Biochemist: The target is a DNA ligase from an Actinomycetes bacterium, possibly just one domain of it, and the binder is a nanobody.

Target sequence: MTEDKPAHEGEQLFTGLTFVLTGTLVDMTRADATALIEALGGKVSGSVSKKTSYVVAGAEAGSKLEKARQLGVAILTEDQFKELAKK

Starting nanobody: QVQLVESGGGLVQAGGSLRLSCAASERSSSISNMGWFRQAPGKEREFVAAIQDIFDRPDYADSVKGRFTISRDNNKNTISLQMNSLKPEDTAVYYCAAVRRRRDSDGYDRYQHWGQGTQVTVSS

Modelled complex:
């Protein structure tokens, strides 16, 4: 009998989405946020591009936040990211 | 195609206020972000403020926080920028910009529609 735990399959909240993390998060580390994004089927990239879905901006966000503003990539606060991840 | 029309620019003394408006020719369902950029003589165009479709959240450059307020109407076809406590440093041509909706990662989610600009001049 082969059964997998159905936590990260098919219906994953972040399937097809690419995130960039910038700045310092309050309630979690970047590693925690990365793990959460990947558990929900998303990807984390080190740089902002036209294909980036969201930038999650913590305190003292730097050049990645500025790039997101220039490109028009959606920017989430940590609280908004957590709210998005609950769905 | 999206066409953007700005209005509301002008000459104002320092400490004064102006309200800019930008109307998009196309429906709100295809536009994910709208915002304002500005360009002063001899400087690069810089971000001022934007309002995002997701969470209807405004975002501001640090230089204008607390002084400028961006808003969007019920139809999401028009945004406004209320500019209070204006400073000579705010003198620039202000541009409205818009981004098409992007949820499927097709690579078109970027500011690609721009107005022709409206001059704001703040005298000391």
């Amino acid at each position: 009998m082969t059964e997998d735990k159905p936590a990260h399959e098919g219906e994953q909240l972040f399937t097809g989405l690419t995130f960039v993390l910038t700045g310092t998060l309050v309630d979690m580390t970047r590693a925690d946020a990365t793990a959460l994004i990947e558990a929900l089927g998303g990807k984390v990239s080190g740089s902002v591009s036209k294909k980036t879905s969201y930038v999650v901006a913590g305190a003292e966000a730097g050049s990645k936040l500025e790039k997101a503003r220039q490109l028009g990539v959606a920017i989430l606060t940590e609280d908004q990211f957590k709210e998005l991840a609950k769905k | 195609q999206v066409q953007l029309v700005e209005s509301g620019g002008g000459l104002v003394q320092a400490g004064g206020s102006l309200r800019l408006s930008c109307a998009a020719s196309e429906r709100s369902s295809s536009i994910s972000n709208m915002g304002w950029f500005r360009q002063a003589p001899g400087k690069e165009r810089e971000f001022v403020a934007a309002i995002q479709d997701i969470f209807d959240r405004p975002d501001y450059a640090d230089s204008v926080k607390g002084r400028f307020t961006i808003s969007r109407d019920n139809n999401k076809n028009t945004i406004s920028l209320q500019m209070n406590s204006l400073k000579p440093e705010d003198t620039a041509v202000y541009y409205c910009a818009a981004v098409r909706r992007r949820r499927d990662s097709d690579g078109y989610d970027r500011y690609q529609h721009w107005g022709q600009g409206t001059q704001v001049t703040v005298s000391s």

Where do they meet?

Structural biologist: Numbering runs sequentially along each chain, without an antibody scheme. The binder's CDR2 lies along target Ala74 to Thr77 and reaches Tyr54, Gln80 and Glu83. Its framework meets target Arg69 and Gln70, on a helix, while CDR3 approaches Lys50, Leu71 and Gly72. All structures and binding effects here are computational predictions, with no experimental measurements behind them. Each step is compared with the reference, the best design so far.

Biochemist: Would you expect Asn33His/Ile54Leu/Arg110Leu to loosen the binder's hold?

Structural biologist: No, the predicted hold tightens, and this becomes the reference. In CDR3, Arg110 puts a positive charge beside target Lys50; leucine removes it and rests against target Leu71, Gly72 and Val73. In CDR1, His33 hydrogen-bonds to the Gly72 backbone, which asparagine only grazes. Binder Leu54 touches target Tyr54 and Leu76 more lightly than isoleucine does. Less repulsion and a new bond plausibly help, but no substitution is isolated.

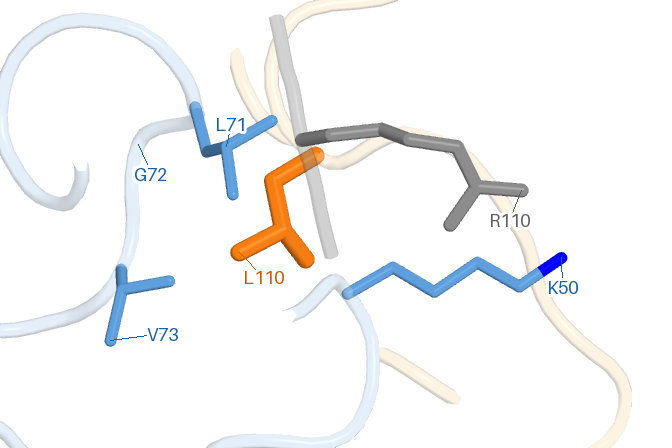
Arg110Leu beside target Lys50, Leu71, Gly72 and Val73, with the old side chain gray, the new one orange and target residues blue. Dashes in these pictures mark polar contacts in a single prediction; the text follows the consensus of the predictions, so the two can differ.

Biochemist: Gain, loss or no change from Arg57His/Asp109Ser?

Structural biologist: A predicted gain, and both are carried forward. Asp109 only brushes target Lys50, whereas Ser109 bonds backbone to backbone with it, hydrogen-bonds to the Thr52 backbone and contacts Val73. Binder Tyr108 settles against target Lys50 and Lys51, though Leu110 eases away. In CDR2, His57 keeps only a faint version of arginine's contact with target Thr77. The new contacts suggest a better-seated CDR3.

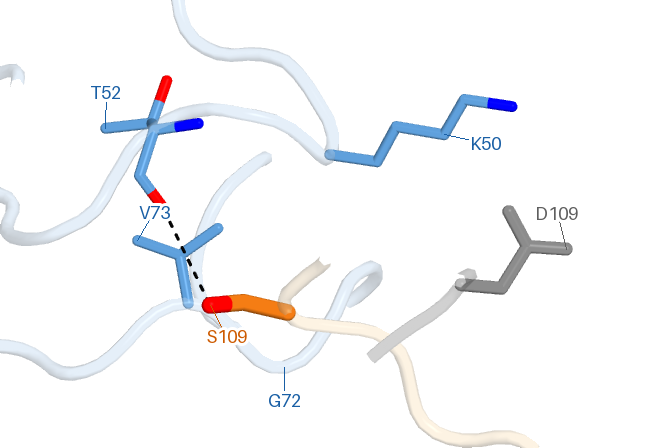
Asp109Ser near target Lys50, Thr52 and Val73, with the old binder laid onto the new pose.

Biochemist: What is the impact of His33Arg/Ser109Val/Leu110Phe on binding strength?

Structural biologist: Predicted strength falls sharply. No reliable binding arrangement emerges, so the new contacts are unknown. The substitutions disturb His33's bond to target Gly72 and Ser109's bonds to the Lys50 loop. All three side chains grow, so crowding is possible.

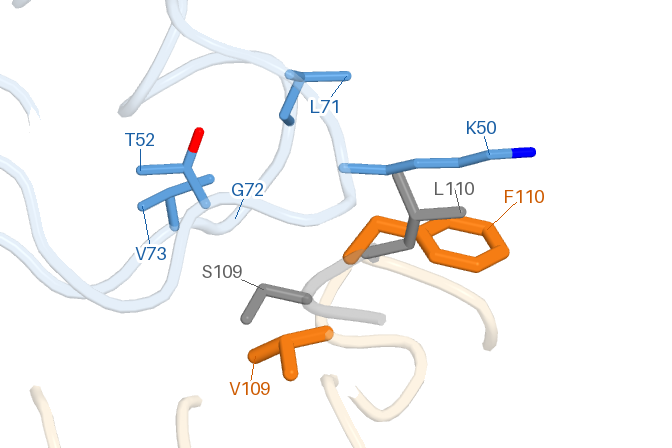
Ser109Val/Leu110Phe laid onto the earlier pose, near target Lys50, Thr52, Leu71 and Gly72.

Biochemist: Would Val99Thr weaken the hold?

Structural biologist: Yes, it is predicted to loosen greatly. Val99, at the base of CDR3, sits against target Gly72. Threonine has nearly the same shape but swaps a methyl for a hydroxyl, and that contact fades. Binder Ser109 also loses its bonds to target Lys50 and Thr52. A nonpolar side chain here may help seat the whole loop.

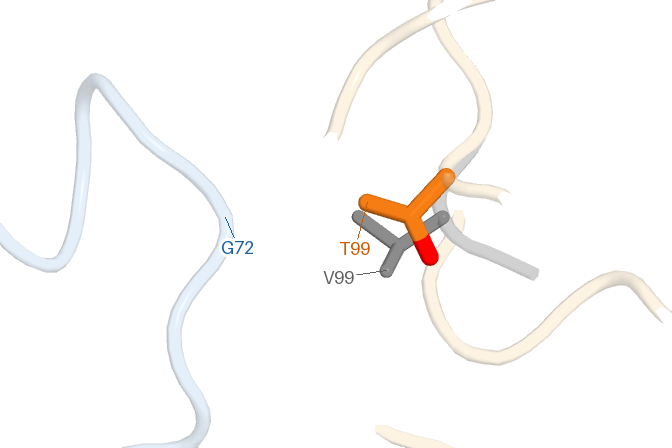
Val99Thr next to target Gly72.

Biochemist: Is His33Thr/Phe55Thr a gain, a loss or neither?

Structural biologist: A large predicted loss, with no dependable model of the complex. Threonine may be too short both to reach target Gly72 as His33 does and to replace the CDR2 ring of Phe55, which covers target Leu76, Gln80 and Glu83.

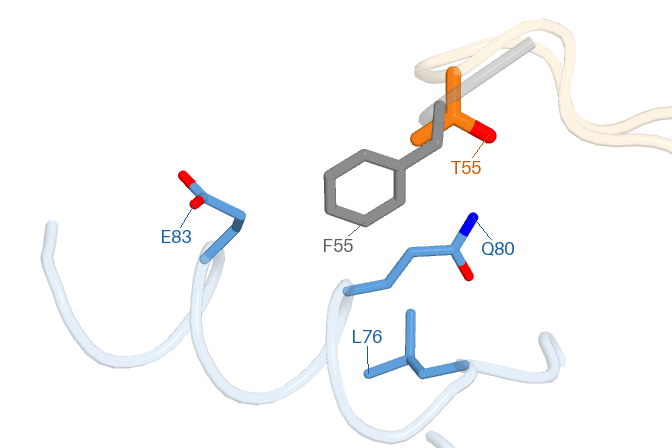
Phe55Thr laid onto the earlier pose, near target Leu76, Gln80 and Glu83.

Biochemist: How does Gln52Asp/His57Ile/Pro58Thr affect binding?

Structural biologist: Computed strength drops steeply. Binder Gln52 hydrogen-bonds to the backbone of target Ile75; the shorter aspartate, lacking an amide donor, bonds to target Tyr54 instead. Ile57 meets target Leu76 and Gln80, but the nanobody repositions and Phe55 leaves those same residues. Binder position 58 makes no lasting contact either way. Losing the backbone anchor may displace CDR2.

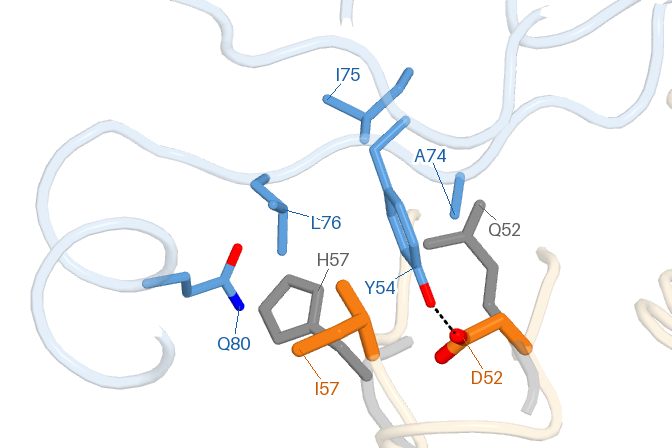
Gln52Asp/His57Ile near target Tyr54, Ile75, Leu76 and Gln80, with the old binder laid onto the new pose.

Biochemist: Would you expect Ser109Glu to loosen the hold?

Structural biologist: Yes, severely, in the prediction. Serine's contacts with target Lys50, Thr52 and Val73 vanish, and glutamate finds no stable partner despite the nearby lysines. Binder Arg102 also leaves target Ser53. A long, charged side chain probably cannot tuck in as serine does.

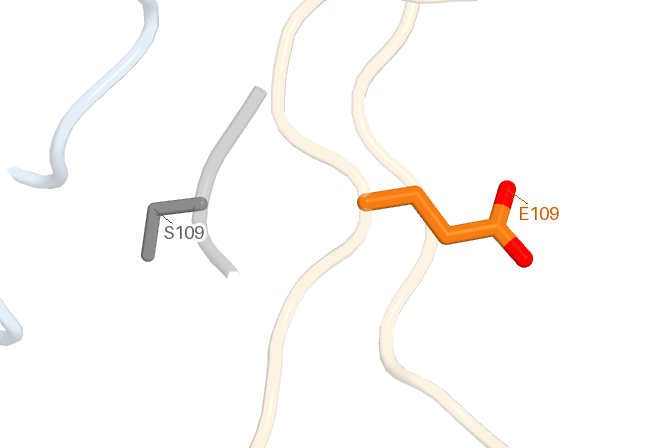
Ser109Glu, with the old binder laid onto the new pose and no target residue near enough to draw.

Biochemist: Gain, loss or no change from Phe55Ser?

Structural biologist: A large computed loss. Serine hydrogen-bonds to target Gln80 but gives up the ring's cover of Leu76, Gln80 and Glu83. With this substitution isolated, the likely lesson is that a small polar group cannot replace broad nonpolar contact here.

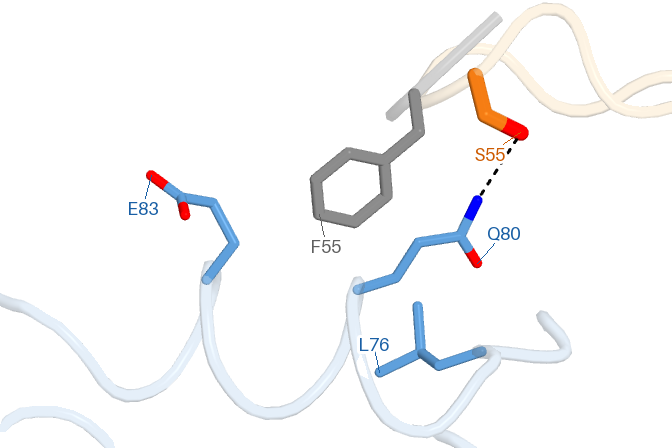
Phe55Ser beside target Leu76, Gln80 and Glu83.

Biochemist: Identify the impact of Gln52Arg/Tyr108Phe.

Structural biologist: Predicted binding decreases greatly, and the placement becomes uncertain. Arginine may be too long to reproduce Gln52's fit against target Ala74 and Ile75. Phe108 removes a hydroxyl from the ring beside target Lys50 and Lys51. Either could contribute.

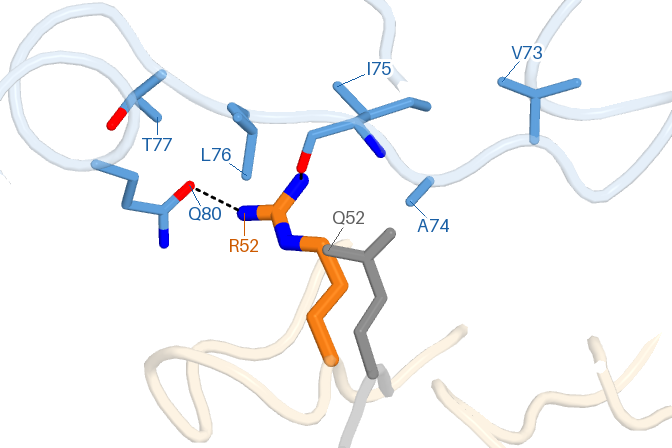
Gln52Arg near target Ala74, Ile75 and Leu76.

Biochemist: Does Phe55Met/Arg102Gly/Tyr108Asp loosen the hold?

Structural biologist: Yes, the modelled hold loosens. Met55 merely grazes target Gln80, Gly102 loses arginine's contact with target Ser53, and Asp108 only skims target Lys50 and Leu71 where tyrosine lay against the lysines. CDR3 finds other backbone bonds to Lys50, apparently too little to offset the missing bulk.

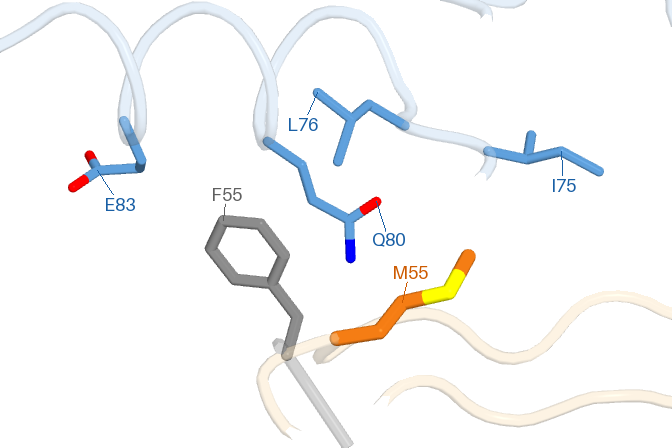
Phe55Met near target Leu76, Gln80 and Glu83.

Biochemist: Gain, loss or no change from Leu54Ile/Ser109Val/Tyr111Gly?

Structural biologist: Essentially no predicted change, so the reference stays. Binder Ile54 still contacts target Tyr54. Val109 loses serine's bonds, and Gly111 abandons tyrosine's contacts with target Leu71 and Gly72. The nanobody moves, however, bringing its Tyr108 against target Gly16 and Leu17, which may compensate.

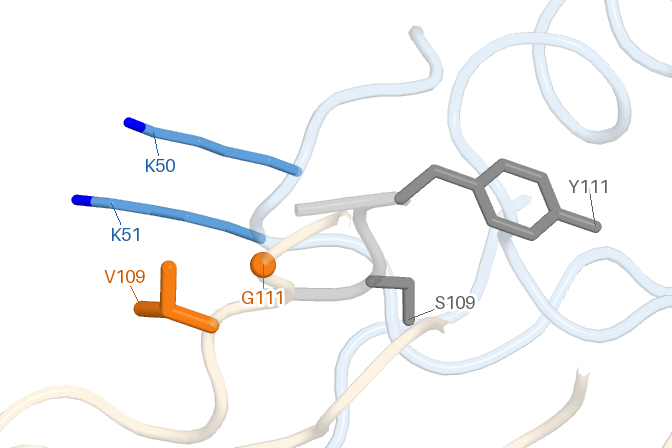
Ser109Val/Tyr111Gly near target Lys50 and Lys51, with the old binder laid onto the new pose.

Biochemist: What does Val99Ser do to binding strength?

Structural biologist: Predicted strength plunges, leaving no trustworthy arrangement. Serine is smaller and more polar than the valine covering target Gly72. Together with threonine, it suggests that this spot needs nonpolar bulk.

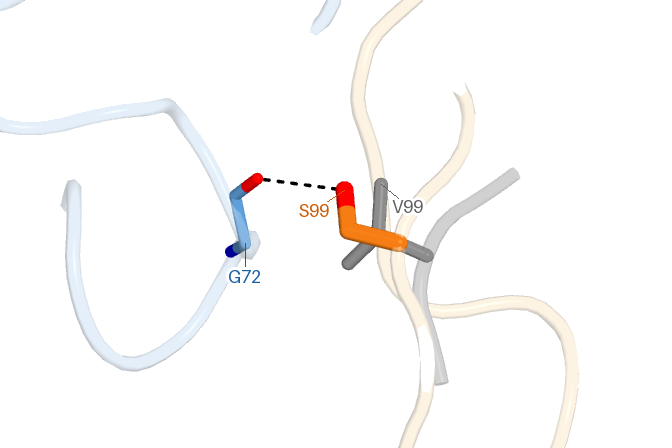
Val99Ser next to target Gly72.

Biochemist: Would you expect Arg102Asp/Leu110Glu to loosen the hold?

Structural biologist: Yes, the expected hold is far weaker. Glu110 forms a salt bridge with target Lys50, which leucine only brushes. But Asp102 loses arginine's contact with target Ser53, and binder Ser109 loses its bond to target Thr52. An exposed salt bridge may be worth little if the loop sits less well.

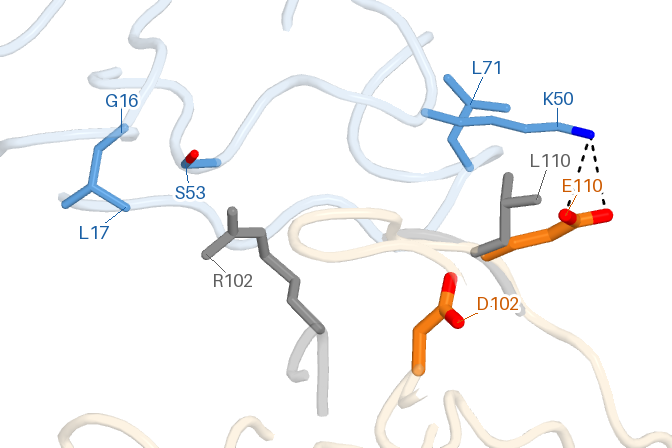
Arg102Asp/Leu110Glu near target Lys50, Ser53 and Leu71.

Biochemist: Gain, loss or no change from Gln52Asp/Ser109Glu?

Structural biologist: A heavy predicted loss, without a credible docked model. Ser109Glu is already costly alone, and Asp52 cannot donate glutamine's bond to target Ile75. Its share of the loss is unknown.

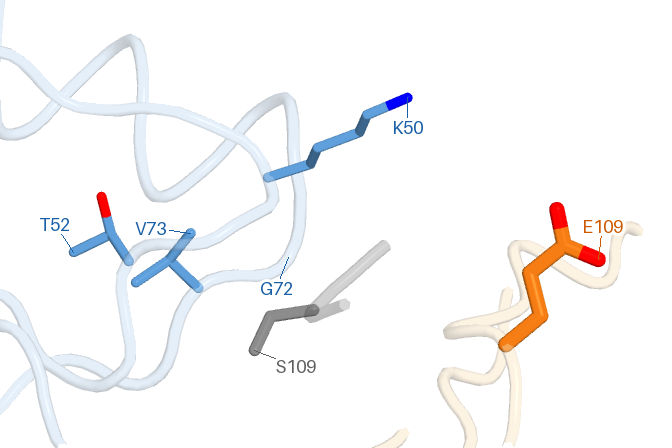
Ser109Glu laid onto the earlier pose, near target Lys50, Thr52 and Val73.

Biochemist: And the impact of Phe55Trp/Val99Thr?

Structural biologist: Computed binding decreases greatly, with no well-defined complex. Val99Thr, beside target Gly72, does that much harm by itself, so we cannot tell whether the larger ring suits the patch around target Leu76.

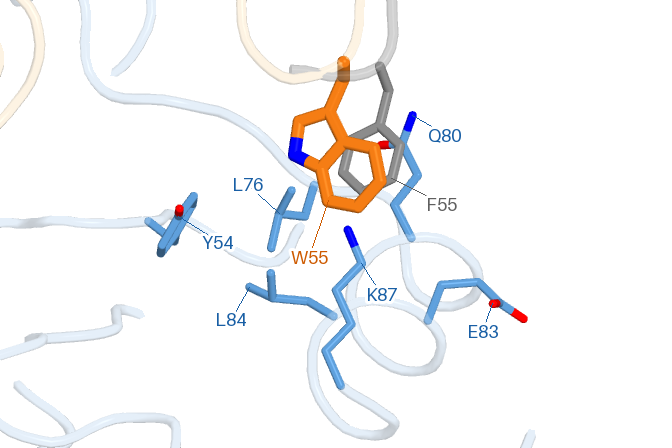
Phe55Trp among target Tyr54, Leu76, Gln80, Glu83 and Leu84.

Biochemist: Would Ser109Asn/Tyr111Trp loosen the hold?

Structural biologist: No, the predicted hold is about the same, and neither is kept. Asn109 retains contact with target Val73 but loses serine's hydrogen bonds. Trp111 still lies against target Leu71 and Gly72, exchanging tyrosine's backbone bond to Leu71 for bonds to the Arg69 and Gln70 backbone. The effects may cancel.

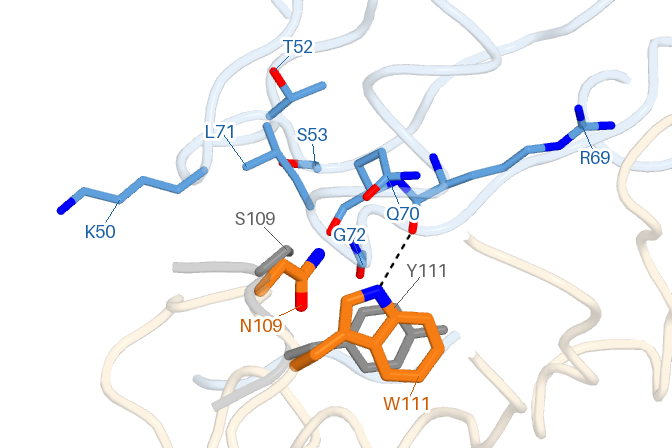
Ser109Asn/Tyr111Trp near target Lys50, Thr52 and Arg69 to Gly72.

Biochemist: Gain, loss or no change from Asp59Gly/Tyr108Val/Leu110Phe?

Structural biologist: A large predicted loss, and the binder's position is unresolved. Gly59 removes a CDR2 salt bridge to target Arg69, Val108 removes the ring beside target Lys50 and Lys51, and Phe110 adds bulk near target Leu71. Their effects cannot be separated.

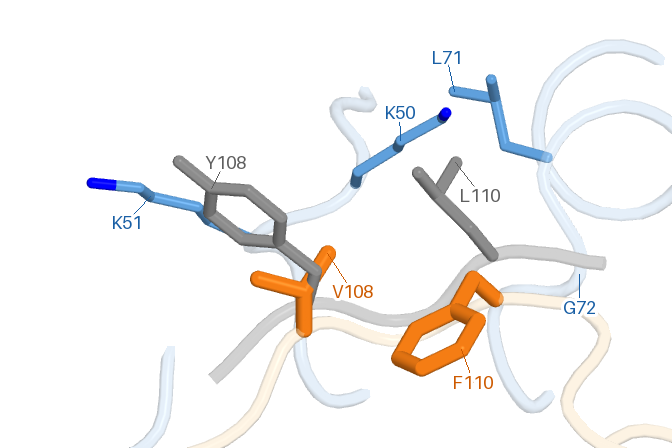
Tyr108Val/Leu110Phe near target Lys50, Lys51, Leu71 and Gly72.

Biochemist: Identify the impact of Tyr111Trp alone.

Structural biologist: Predicted strength increases, making this the reference. Trp111 keeps tyrosine's contact with target Gly72 and hydrogen-bonds to the Arg69 and Gln70 backbone. Its ring NH plausibly suits the free carbonyls at this helix end. Binder His57 now bonds to target Gln80, and binder Arg103 to the Lys50 and Thr52 backbone, while Arg102 and Tyr108 lose contacts. This also implies that Asn109 masks the benefit in the earlier pair.

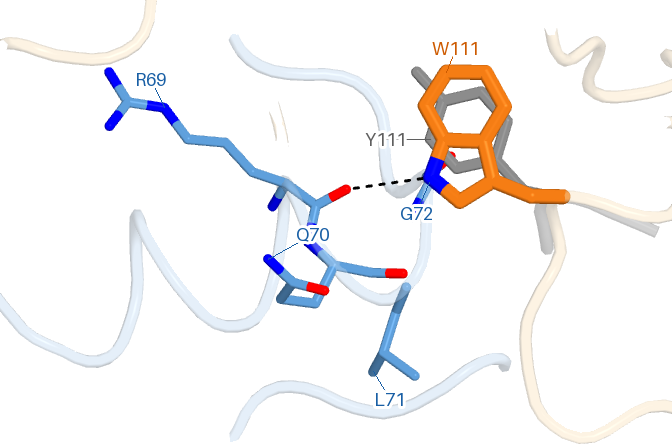
Tyr111Trp beside target Arg69, Gln70, Leu71 and Gly72.

Biochemist: Would you expect Asp104Leu/Ser109Thr to loosen the hold?

Structural biologist: Yes, it loosens in the prediction. In CDR3, Leu104 loses aspartate's faint contact with target Lys50. Ser109 now rests against target Leu71, and threonine does likewise. These small differences do not really explain the result.

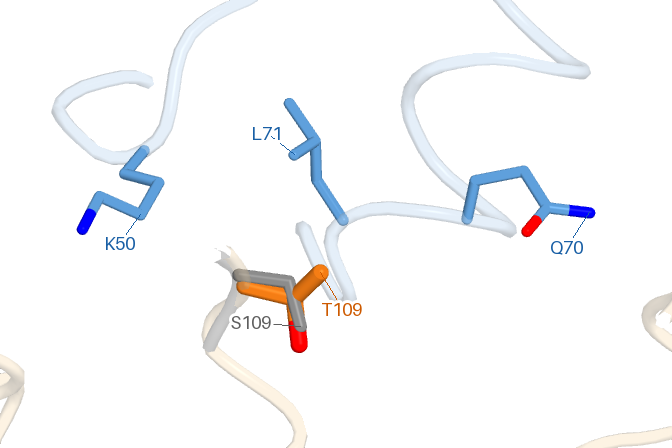
Ser109Thr near target Lys50, Gln70 and Leu71.

Biochemist: Which design comes out best overall?

Structural biologist: The one carrying Asn33His/Ile54Leu/Arg57His/Asp109Ser/Arg110Leu/Tyr111Trp. It is predicted to bind far better than the starting nanobody, with a confidently modelled interface.

Its sequence: QVQLVESGGGLVQAGGSLRLSCAASERSSSISHMGWFRQAPGKEREFVAAIQDLFDHPDYADSVKGRFTISRDNNKNTISLQMNSLKPEDTAVYYCAAVRRRRDSDGYSLWQHWGQGTQVTVSS

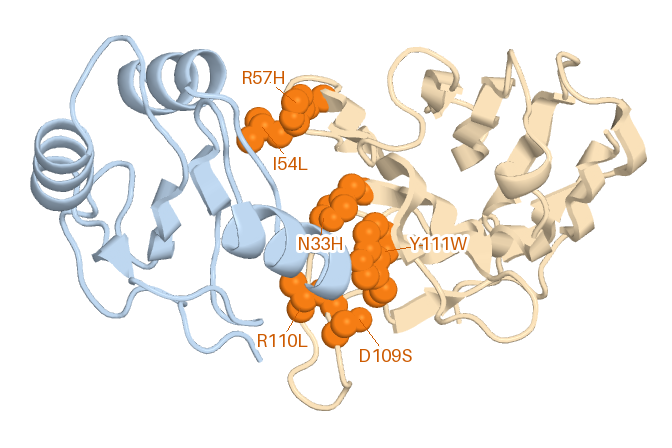
The whole final complex, with the target pale blue, the binder pale orange and side chains that differ from the start as orange spheres.

Biochemist: So what does this target want from a binder?

Structural biologist: The predictions favor nonpolar cover combined with hydrogen bonds to exposed target backbone. Single substitutions give the firmest evidence: binder Phe55 over target Leu76, Gln80 and Glu83; nonpolar Val99 against target Gly72; Trp111 at the end of the Arg69 helix; and a small serine at binder position 109.

Less directly, they favor the binder's His33 and Gln52 as donors to the target's Gly72 and Ile75 backbone, uncharged Leu110 between target Lys50 and Val73, and acidic Asp59 opposite target Arg69. Binder Phe47 and Tyr60 also hold Arg69, and Arg103 holds the Lys50 loop, though none is varied.

The predictions argue against small polar side chains at binder positions 55 and 99, and against glutamate at 109. Charged replacements at binder 52 and phenylalanine at 110 also fare badly, though only in combinations. Above all, they favor keeping the loops closely seated over trading that fit for a new salt bridge or hydrogen bond.